Side-chain swaps in an antibody Fv against a bacterial damage-inducible protein

A tyrosine on a strand near the N terminus marked this site on the target, a bacterial damage-inducible protein. Beside it lay helices that mixed charged and hydrophobic side chains.

Target sequence: MRSIRYSTKFKKNLELMIRRGKDVETIKVVIAALAEGRMLDRKYKDHALTGNFVGFRDCHIEPDWILIYRIEDEILYLEKTGTHSDLFR

Starting Fv: VH: QVQLQQSGPRLVRPSQTLSLTCAISGDSITKALRYWSWIRQSPSRGLEWLGRTLVFKRQYNYYAVSVKSRITVNPDTSRNQFTLQLNSVTPEDTALYYCARELYISIDDDVFDYWGQGTLVTVSS VL: QSALTQPASVSGSPGQSITISCTGTSSNIGSMDGVSWYQQHPDKAPKVLLYDVSKRASGVSSRFSGSKSGNTASLTISGLQAEDQADYHCSSLTGFAYTVFGGGTKLTVL

Predicted starting complex, target first:
């Protein structure tokens, strides 16, 4: 099982989504799977990012709820979460 | 005020299923950001979290690795209660069983702020 | 085996301060923000003392305080009283979805 690291920014991102009424359990399920090294269900559209974001991965907790993460040296880094507008505007 | 009232048999034979019920008053099992958990205690293991259920929009369950092949925690929203089922019990499952409300504080922080009275379950022939 | 390590017992005299440690790993106490502490008197259910490392539950004396550094959380009880004689348990999350407890510490007030 991978160790998990996350920033104050990630926590603030997530708390914003929860204040908007999102279900925190949906992202917990995904984080647990990633920490255990399990393959994500296809519905999460997990994929590697390119260009300026090489080394990061994107998955969709919901159609407009994104988790940006990376895995390095058996550590799961949770970088950002939010809507497309929150993250890429 | 939240109260958790436990019920269920105190003696279970090896290989049978241990079943306990926790009735909730002063709160609702369907409210967000609180989990309904089972925890057991024995002299050899101390407090051991077994699992939790949450029912908000849909049901979520999380189980301790040590028991996940044998455990089920079932919410009953119409009766405002939840149950523990632990299959294929052995004498090592003899313990004092508690239900508890687990209050969400943040993604990496929670607290068991209300506990049931405890049920000593003995697994013996 | 408990995922969090506590001393099996601690003792102190009335009026003294004592500290109970709770040591985990980078997967629980070292990475999760929250630590909770529970007091349990004989034949009673546990009762929450502290949550979020240092926040006292309603009705809990300011004699109880908490801190955390690295992989170790600490419960400090100042001005020990006879009624503080009890078992003390710590807890943390691991992997966001799972709860782990310490093995418990028996506090004796002599």
């Amino acid at each position: 099982m991978r160790s998990i690291r996350y920033s104050t920014k990630f926590k603030k991102n997530l708390e914003l989504m929860i204040r908007r009424g999102k279900d925190v359990e949906t992202i917990k399920v995904v984080i647990a799977a990633l920490a255990e090294g399990r393959m994500l269900d296809r519905k999460y559209k997990d994929h590697a990012l390119t260009g300026n974001f090489v080394g990061f991965r994107d998955c969709h907790i919901e159609p407009d709820w994104i988790l940006i993460y990376r895995i390095e040296d058996e550590i799961l880094y949770l970088e950002k979460t939010g809507t497309h507008s929150d993250l890429f505007r | 005020q939240v109260q958790l009232q436990q019920s269920g048999p105190r003696l279970v034979r090896p290989s049978q299923t241990l079943s306990l019920t926790c009735a909730i008053s002063g709160d609702s099992i369907t409210k967000a950001l609180r989990y309904w958990s089972w925890i057991r205690q024995s002299p050899s293991r101390g407090l051991e979290w077994l699992g939790r259920t949450l029912v908000f929009k849909r049901q979520y369950n999380y189980y301790a690795v040590s028991v996940k092949s044998r455990i089920t925690v079932n919410p009953d929203t119409s009766r405002n209660q939840f149950t523990l089922q632990l299959n294929s019990v052995t004498p090592e499952d003899t313990a004092l069983y508690y239900c508890a409300r687990e209050l969400y504080i943040s993604i990496d922080d929670d607290v068991f702020d209300y506990w049931g009275q405890g049920t000593l379950v003995t697994v013996s022939s | 085996q408990s995922a969090l390590t506590q001393p099996a017992s601690v003792s102190g005299s009335p009026g003294q301060s004592i500290t109970i440690s709770c040591t985990g790993t980078s997967s629980n106490i070292g990475s999760m923000d929250g630590v909770s502490w529970y007091q349990q008197h004989p034949d009673k259910a546990p009762k929450v003392l502290l949550y979020d490392v240092s926040k006292r539950a309603s009705g809990v004396s300011s004699r109880f305080s908490g801190s955390k550094s690295g992989n170790t959380a600490s419960l400090t009880i100042s001005g020990l009283q006879a009624e503080d004689q009890a078992d003390y348990h710590c807890s943390s999350l691991t992997g966001f979805a799972y709860t782990v407890f310490g093995g418990g510490t028996k506090l004796t007030v002599l």

Every structure and effect described here came from computational prediction, and none was measured. Numbering is sequential along each chain. Binder residues carry VH or VL, and all others belong to the target.

The first variant changed VH Asp110 to Thr at a CDR-H3 position with no lasting target contact. The predicted consequence was preserved binding. Threonine did not engage the target either, and the starting design remained the baseline, the best design so far.

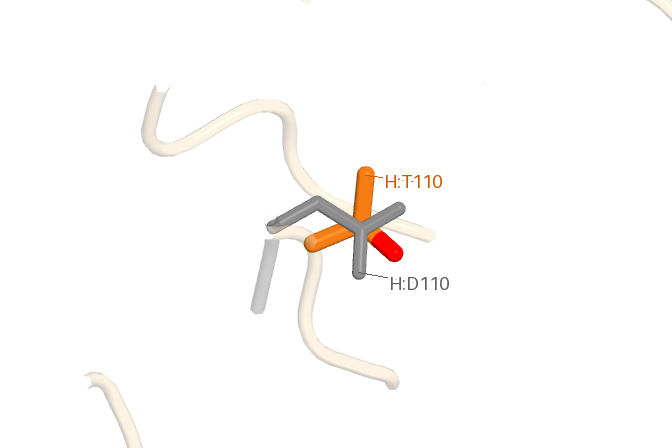
VH Asp110 to Thr, with the old side chain gray and the new one orange; target residues, blue elsewhere, are too distant to appear. Each close-up shows one of several predicted models, with close polar atoms joined by dashes; the text follows the consensus of the predictions, so the two can differ.

Next came VH Leu33 to Val, in CDR-H1, where leucine had no regular partner. Predicted affinity was neither raised nor lowered. Valine found no partner either, and the swap was dropped.

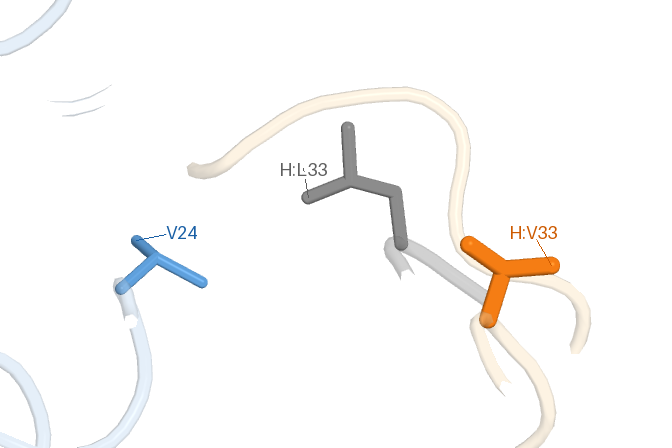
VH Leu33 to Val, with target Val24.

VH Tyr35 to Trp replaced a CDR-H1 ring that hydrogen-bonded to Glu25 and Lys28. The computed outcome was no real change in binding, so tyrosine stayed. Tryptophan kept the Glu25 bond and reached Val24, perhaps offsetting the lost bond to Lys28.

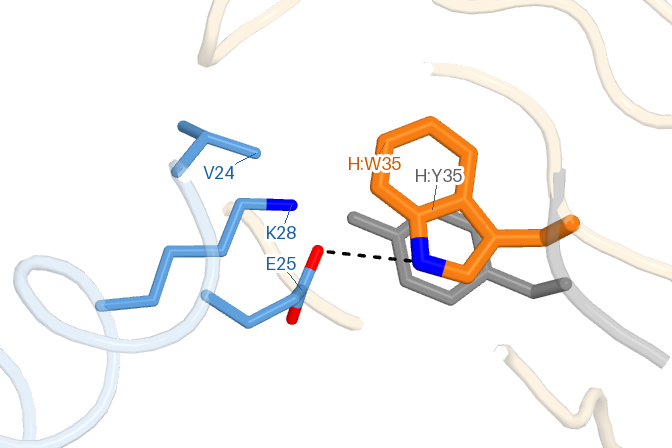
VH Tyr35 to Trp, with target Val24, Glu25 and Lys28.

In CDR-H3, VH Asp108 bonded to Tyr6 and formed a salt bridge with Lys11. When VH Asp108 to Gln was introduced, modelled binding improved, giving a new baseline. Glutamine held Tyr6 but lost the bridge. The Fv shifted, bringing VH Phe56 against Asp23, VH Tyr104 against Ile18 and VH Ile107 against Tyr6. That packing may have mattered more than glutamine itself.

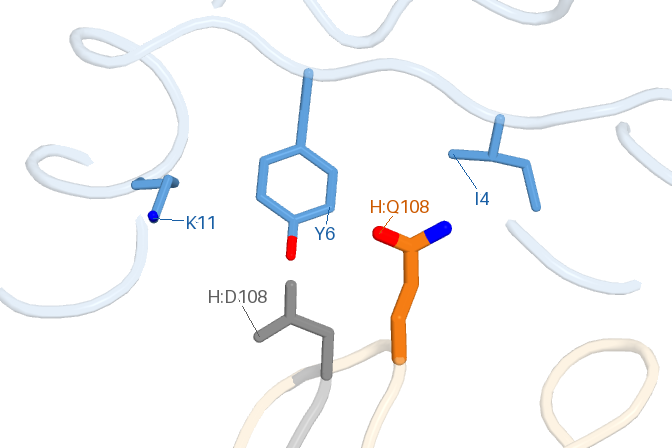
VH Asp108 to Gln, with target Ile4, Tyr6 and Lys11.

VH Phe56 to Met removed the CDR-H2 ring now resting on Asp23. This swap was predicted to hinder binding severely and was dropped. Methionine found no stable contact, the Fv moved, and the new CDR-H3 contacts with Ile18 and Tyr6 disappeared. The wider rearrangement probably cost more than the missing ring.

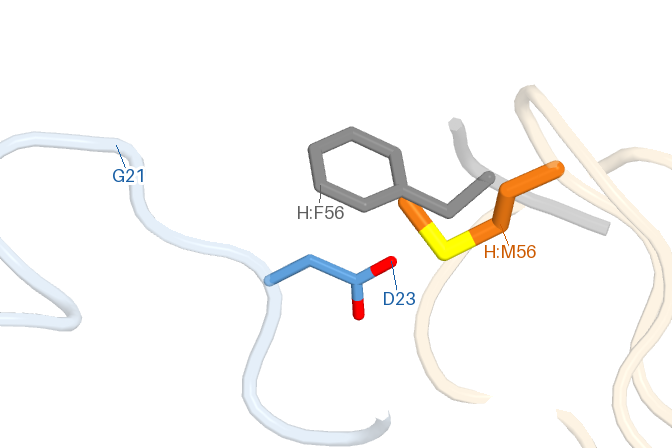
VH Phe56 to Met, with target Gly21 and Asp23.

VL Phe96 to Val shrank a CDR-L3 residue that touched Ile4, Ile31 and Ala32. The prediction made this variant a more potent binder, and it became the baseline. Valine lay against Lys28, Ile31 and Ala32, while VH Gln108 gained a hydrogen bond to Lys11. A less bulky side chain seemed to suit this helix face.

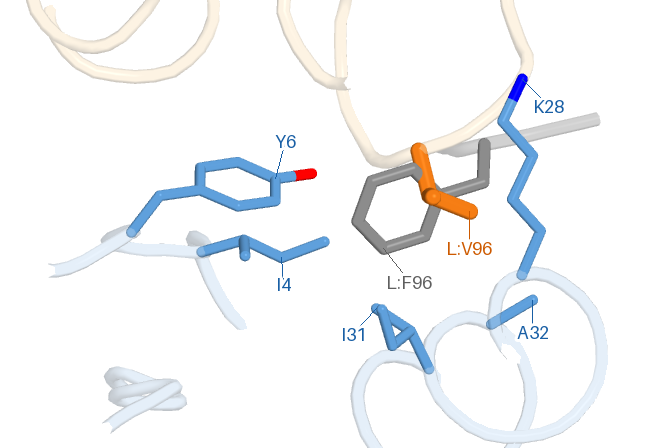
VL Phe96 to Val, with target Ile4, Tyr6, Lys28, Ile31 and Ala32.

VH Leu54 to Ala trimmed a CDR-H2 side chain lying against Glu25. The computed consequence was strengthened binding, and the swap was kept. Alanine still touched Glu25, VH Leu33 now met Ile18, and VH Phe56 regained Asp23, a contact the previous swap had cost it. Less hydrophobic bulk beside the carboxylate may have let the loops settle.

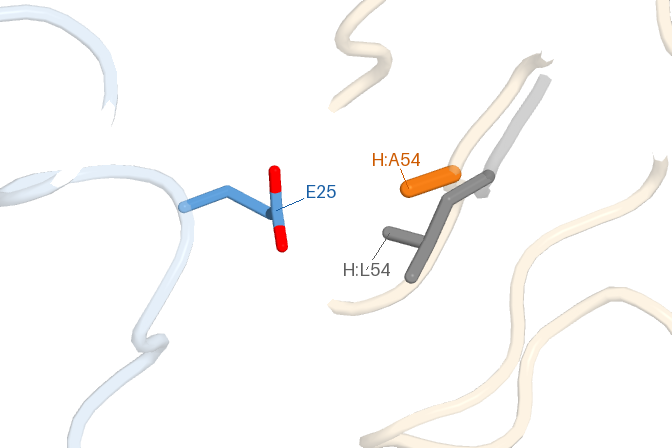
VH Leu54 to Ala, with target Glu25.

Next was VH Tyr35 to Asn, at the ring bonded to Glu25 and Lys28. Expected affinity neither rose nor fell, and the baseline stood. Asparagine only grazed those residues, suggesting that the tyrosine's bonds were dispensable.

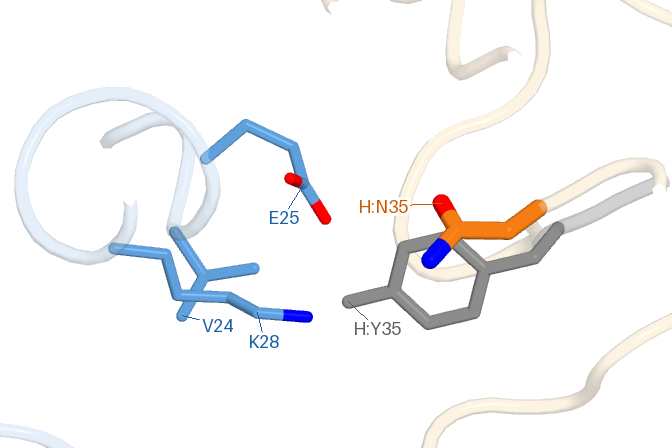
VH Tyr35 to Asn, with target Val24, Glu25 and Lys28.

VH Phe56 to Gly deleted the side chain resting on Asp23. The predicted outcome was no real change in binding, and phenylalanine stayed. Glycine hardly reached Asp23, so the ring apparently contributed little in this baseline.

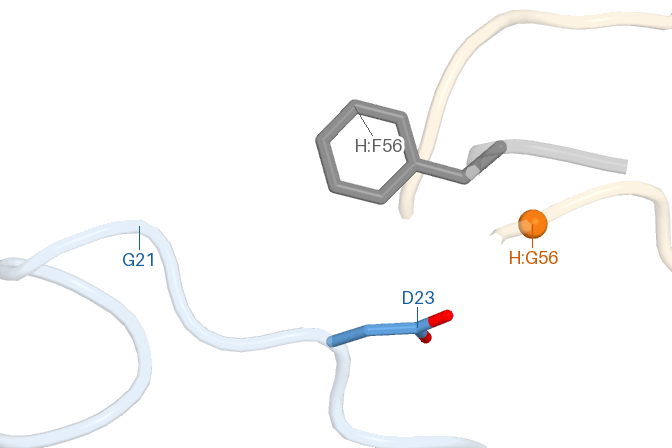
VH Phe56 to Gly, with target Gly21 and Asp23.

One variant combined VH Arg58 to Pro, VL Ser27 to Asp, VL Gly95 to Pro and VL Tyr98 to Ala. The arginine had sat near Lys43, the serine and glycine had brushed the target's N-terminal segment, and the tyrosine had touched Met1 and bonded to Glu36. When these swaps were introduced, modelled binding was greatly weakened, and none was kept. VL Asp27 bonded to Ser3 and VL Pro95 met Met1 and Ile4, while the other two made no lasting contact. The prolines may have strained their loops, but no single swap could be blamed.

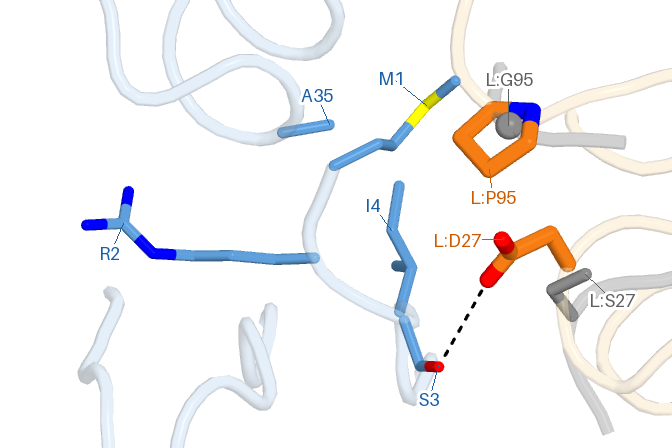
VL Gly95 to Pro and VL Ser27 to Asp, with target Met1, Ser3 and Ile4.

Another joined VH Phe56 to Lys, VH Tyr60 to Val, VH Ile107 to Thr and VL Val96 to Phe. The old residues had together covered Tyr6, Leu14 and much of the stretch from Asp23 to Ala32. The set was predicted to hinder binding severely and was discarded. In a shifted pose, VH Lys56 and VH Val60 largely let go, VH Thr107 kept only Leu14, and VL Phe96 reached toward Ile4 and Tyr6. Thinner packing on the helices was a plausible shared cause.

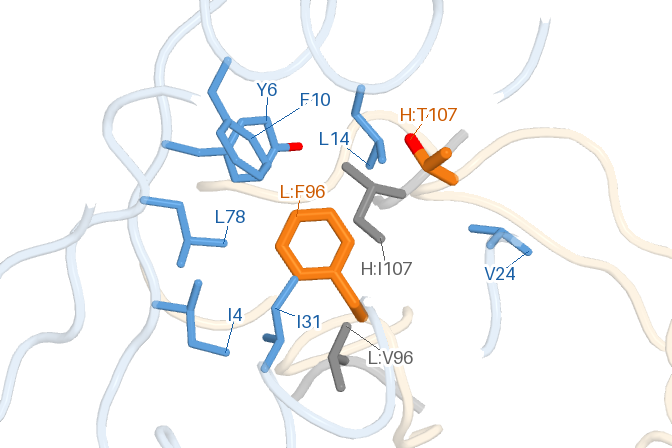
VL Val96 to Phe and VH Ile107 to Thr, with target Ile4, Tyr6, Leu14 and Ile31.

VH Phe56 to Arg put a positive charge where the ring met Asp23. This was expected to leave the binder about equally potent, and it was not kept. Arginine formed a salt bridge with Asp23, perhaps offset by contacts lost elsewhere to Ile18, Gly21 and Thr26.

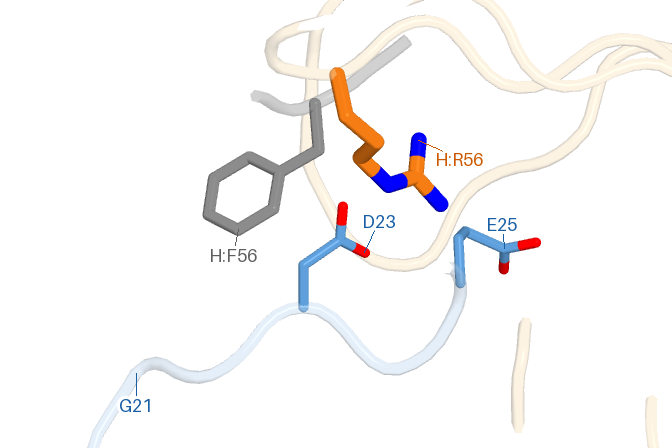
VH Phe56 to Arg, with target Gly21, Asp23 and Glu25.

VH Arg58 to Lys altered a CDR-H2 residue near the similarly charged Lys43. The computed consequence was preserved binding, so arginine stayed. The new lysine merely brushed Asp23, consistent with a peripheral position.

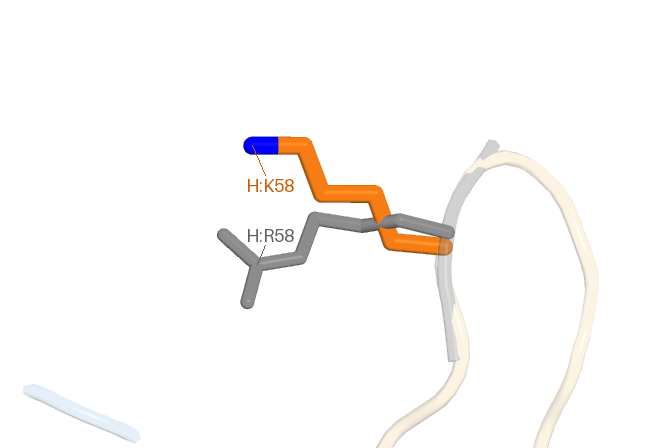
VH Arg58 to Lys, with no target residue near enough to draw.

Then came VL Tyr98 to Asn, at the CDR-L3 ring touching Met1 and bonded to Glu36. Predicted affinity was neither raised nor lowered, and the baseline held. Asparagine lost both contacts, which suggested they carried little weight.

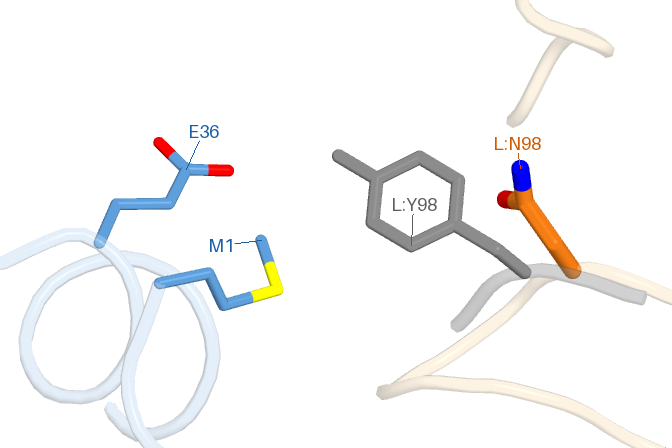
VL Tyr98 to Asn, with target Met1 and Glu36.

A further variant combined VH Gln108 to Asp, VH Asp110 to Thr, VL Val96 to Glu and VL Ala97 to Val. The glutamine had contacted Tyr6 and Lys11, and the valine Lys28, Ile31 and Ala32; the other two had no regular partners. The predicted outcome was a gain in binding, and all four entered the baseline. VH Asp108 restored the Lys11 salt bridge. VL Glu96 kept the valine's packing while bonding to Tyr6 and forming a salt bridge with Lys28. VL Val97 met Lys28 and Ala32, and VH Thr110 remained unengaged. Pairing both lysines with acids while adding packing probably helped, though the credit could not be divided.

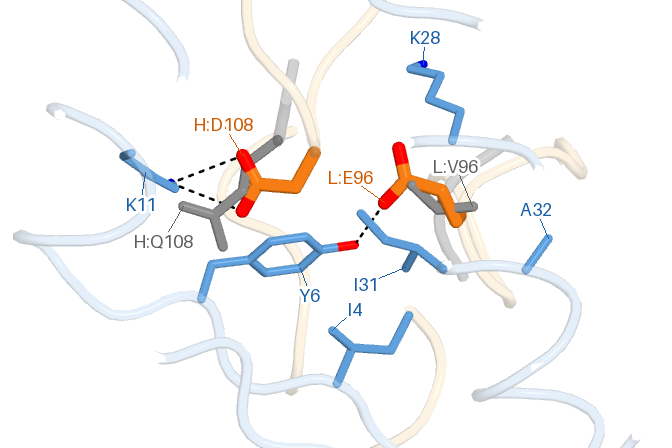
VL Val96 to Glu and VH Gln108 to Asp, with target Tyr6, Lys11, Lys28, Ile31 and Ala32.

In CDR-L1, VL Ser31 touched Ile4 and bonded to its backbone. When VL Ser31 to Tyr was introduced, computed binding was sharply weakened, so serine stayed. Tyrosine spread across Ile4, Arg5 and Tyr6, but CDR-H3 lost contacts with Phe10, Lys28 and Ile31. The large ring may have levered that loop away from the helices.

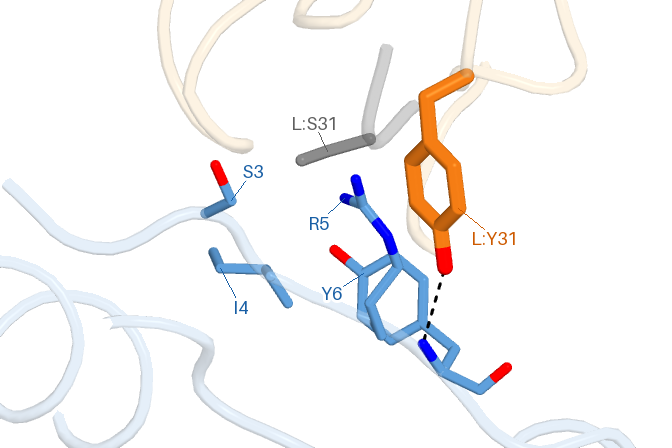
VL Ser31 to Tyr, with target Ser3, Ile4, Arg5 and Tyr6.

VH Leu33 to Ile reshaped the side chain resting on Ile18. This was predicted to hinder binding greatly and was dropped. Isoleucine scarcely reached Ile18, and contacts elsewhere with Ile4, Lys28 and Ile31 were lost. Branching near the backbone seemed costly once leucine had a partner, whereas the similarly branched valine had been tolerated before that contact formed.

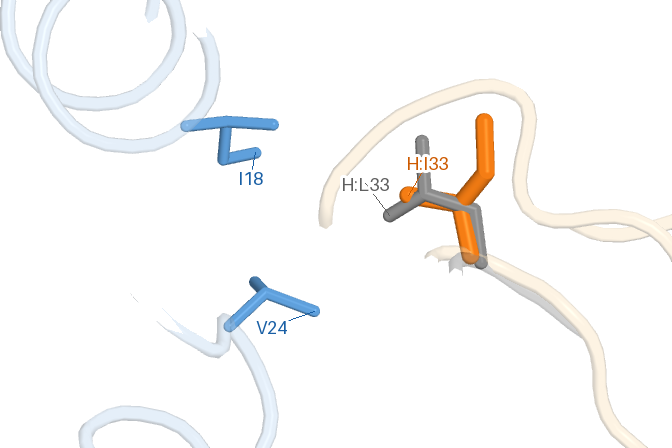
VH Leu33 to Ile, with target Ile18 and Val24.

VL Ser26 to Gln lengthened a CDR-L1 residue hydrogen-bonded to Ser3. The prediction left the binder about equally potent, and the baseline stood. Glutamine only skimmed Ser3 and Arg5, so those bonds were probably expendable.

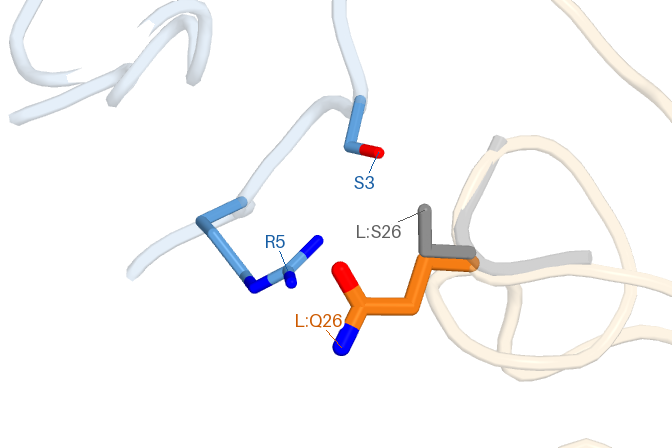
VL Ser26 to Gln, with target Ser3 and Arg5.

The best design overall carried VH Leu54 to Ala, VH Asp110 to Thr, VL Phe96 to Glu and VL Ala97 to Val, with VH Asp108 restored. Its predicted binding was far better than the start's, and its interface was modelled with confidence.

Final Fv: VH: QVQLQQSGPRLVRPSQTLSLTCAISGDSITKALRYWSWIRQSPSRGLEWLGRTAVFKRQYNYYAVSVKSRITVNPDTSRNQFTLQLNSVTPEDTALYYCARELYISIDDTVFDYWGQGTLVTVSS VL: QSALTQPASVSGSPGQSITISCTGTSSNIGSMDGVSWYQQHPDKAPKVLLYDVSKRASGVSSRFSGSKSGNTASLTISGLQAEDQADYHCSSLTGEVYTVFGGGTKLTVL

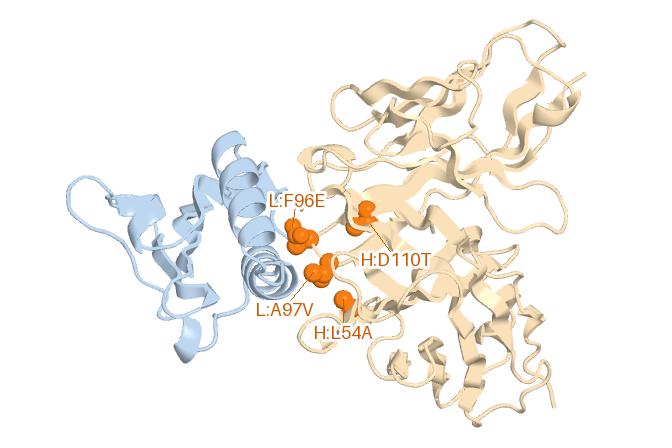
The final complex, with the target pale blue, the binder pale orange and side chains that differ from the start as orange spheres.

The predictions favored hydrophobic packing on the target's helices, flanked by matched charges. VH Ile107 lay at the center, against Tyr6, Phe10, Leu14 and Ile31, with VH Tyr104 and VH Leu33 covering Ile18. Acids at VH 108 and VL 96 faced Lys11 and Lys28, beside a compact hydrophobic residue at VL 97, although these were supported only as a group. VH Tyr60 and VH Tyr62 covered Glu25 and Val29, and small residues suited VH 54 and VL 31. The peripheral hydrogen bonds of VL 26 and VL 98 mattered little. The predictions argued against bulky rings at VL 31 and VL 96, against isoleucine at VH 33 and, less certainly, against loop prolines or shrinking VH Tyr60 and VH Ile107 together.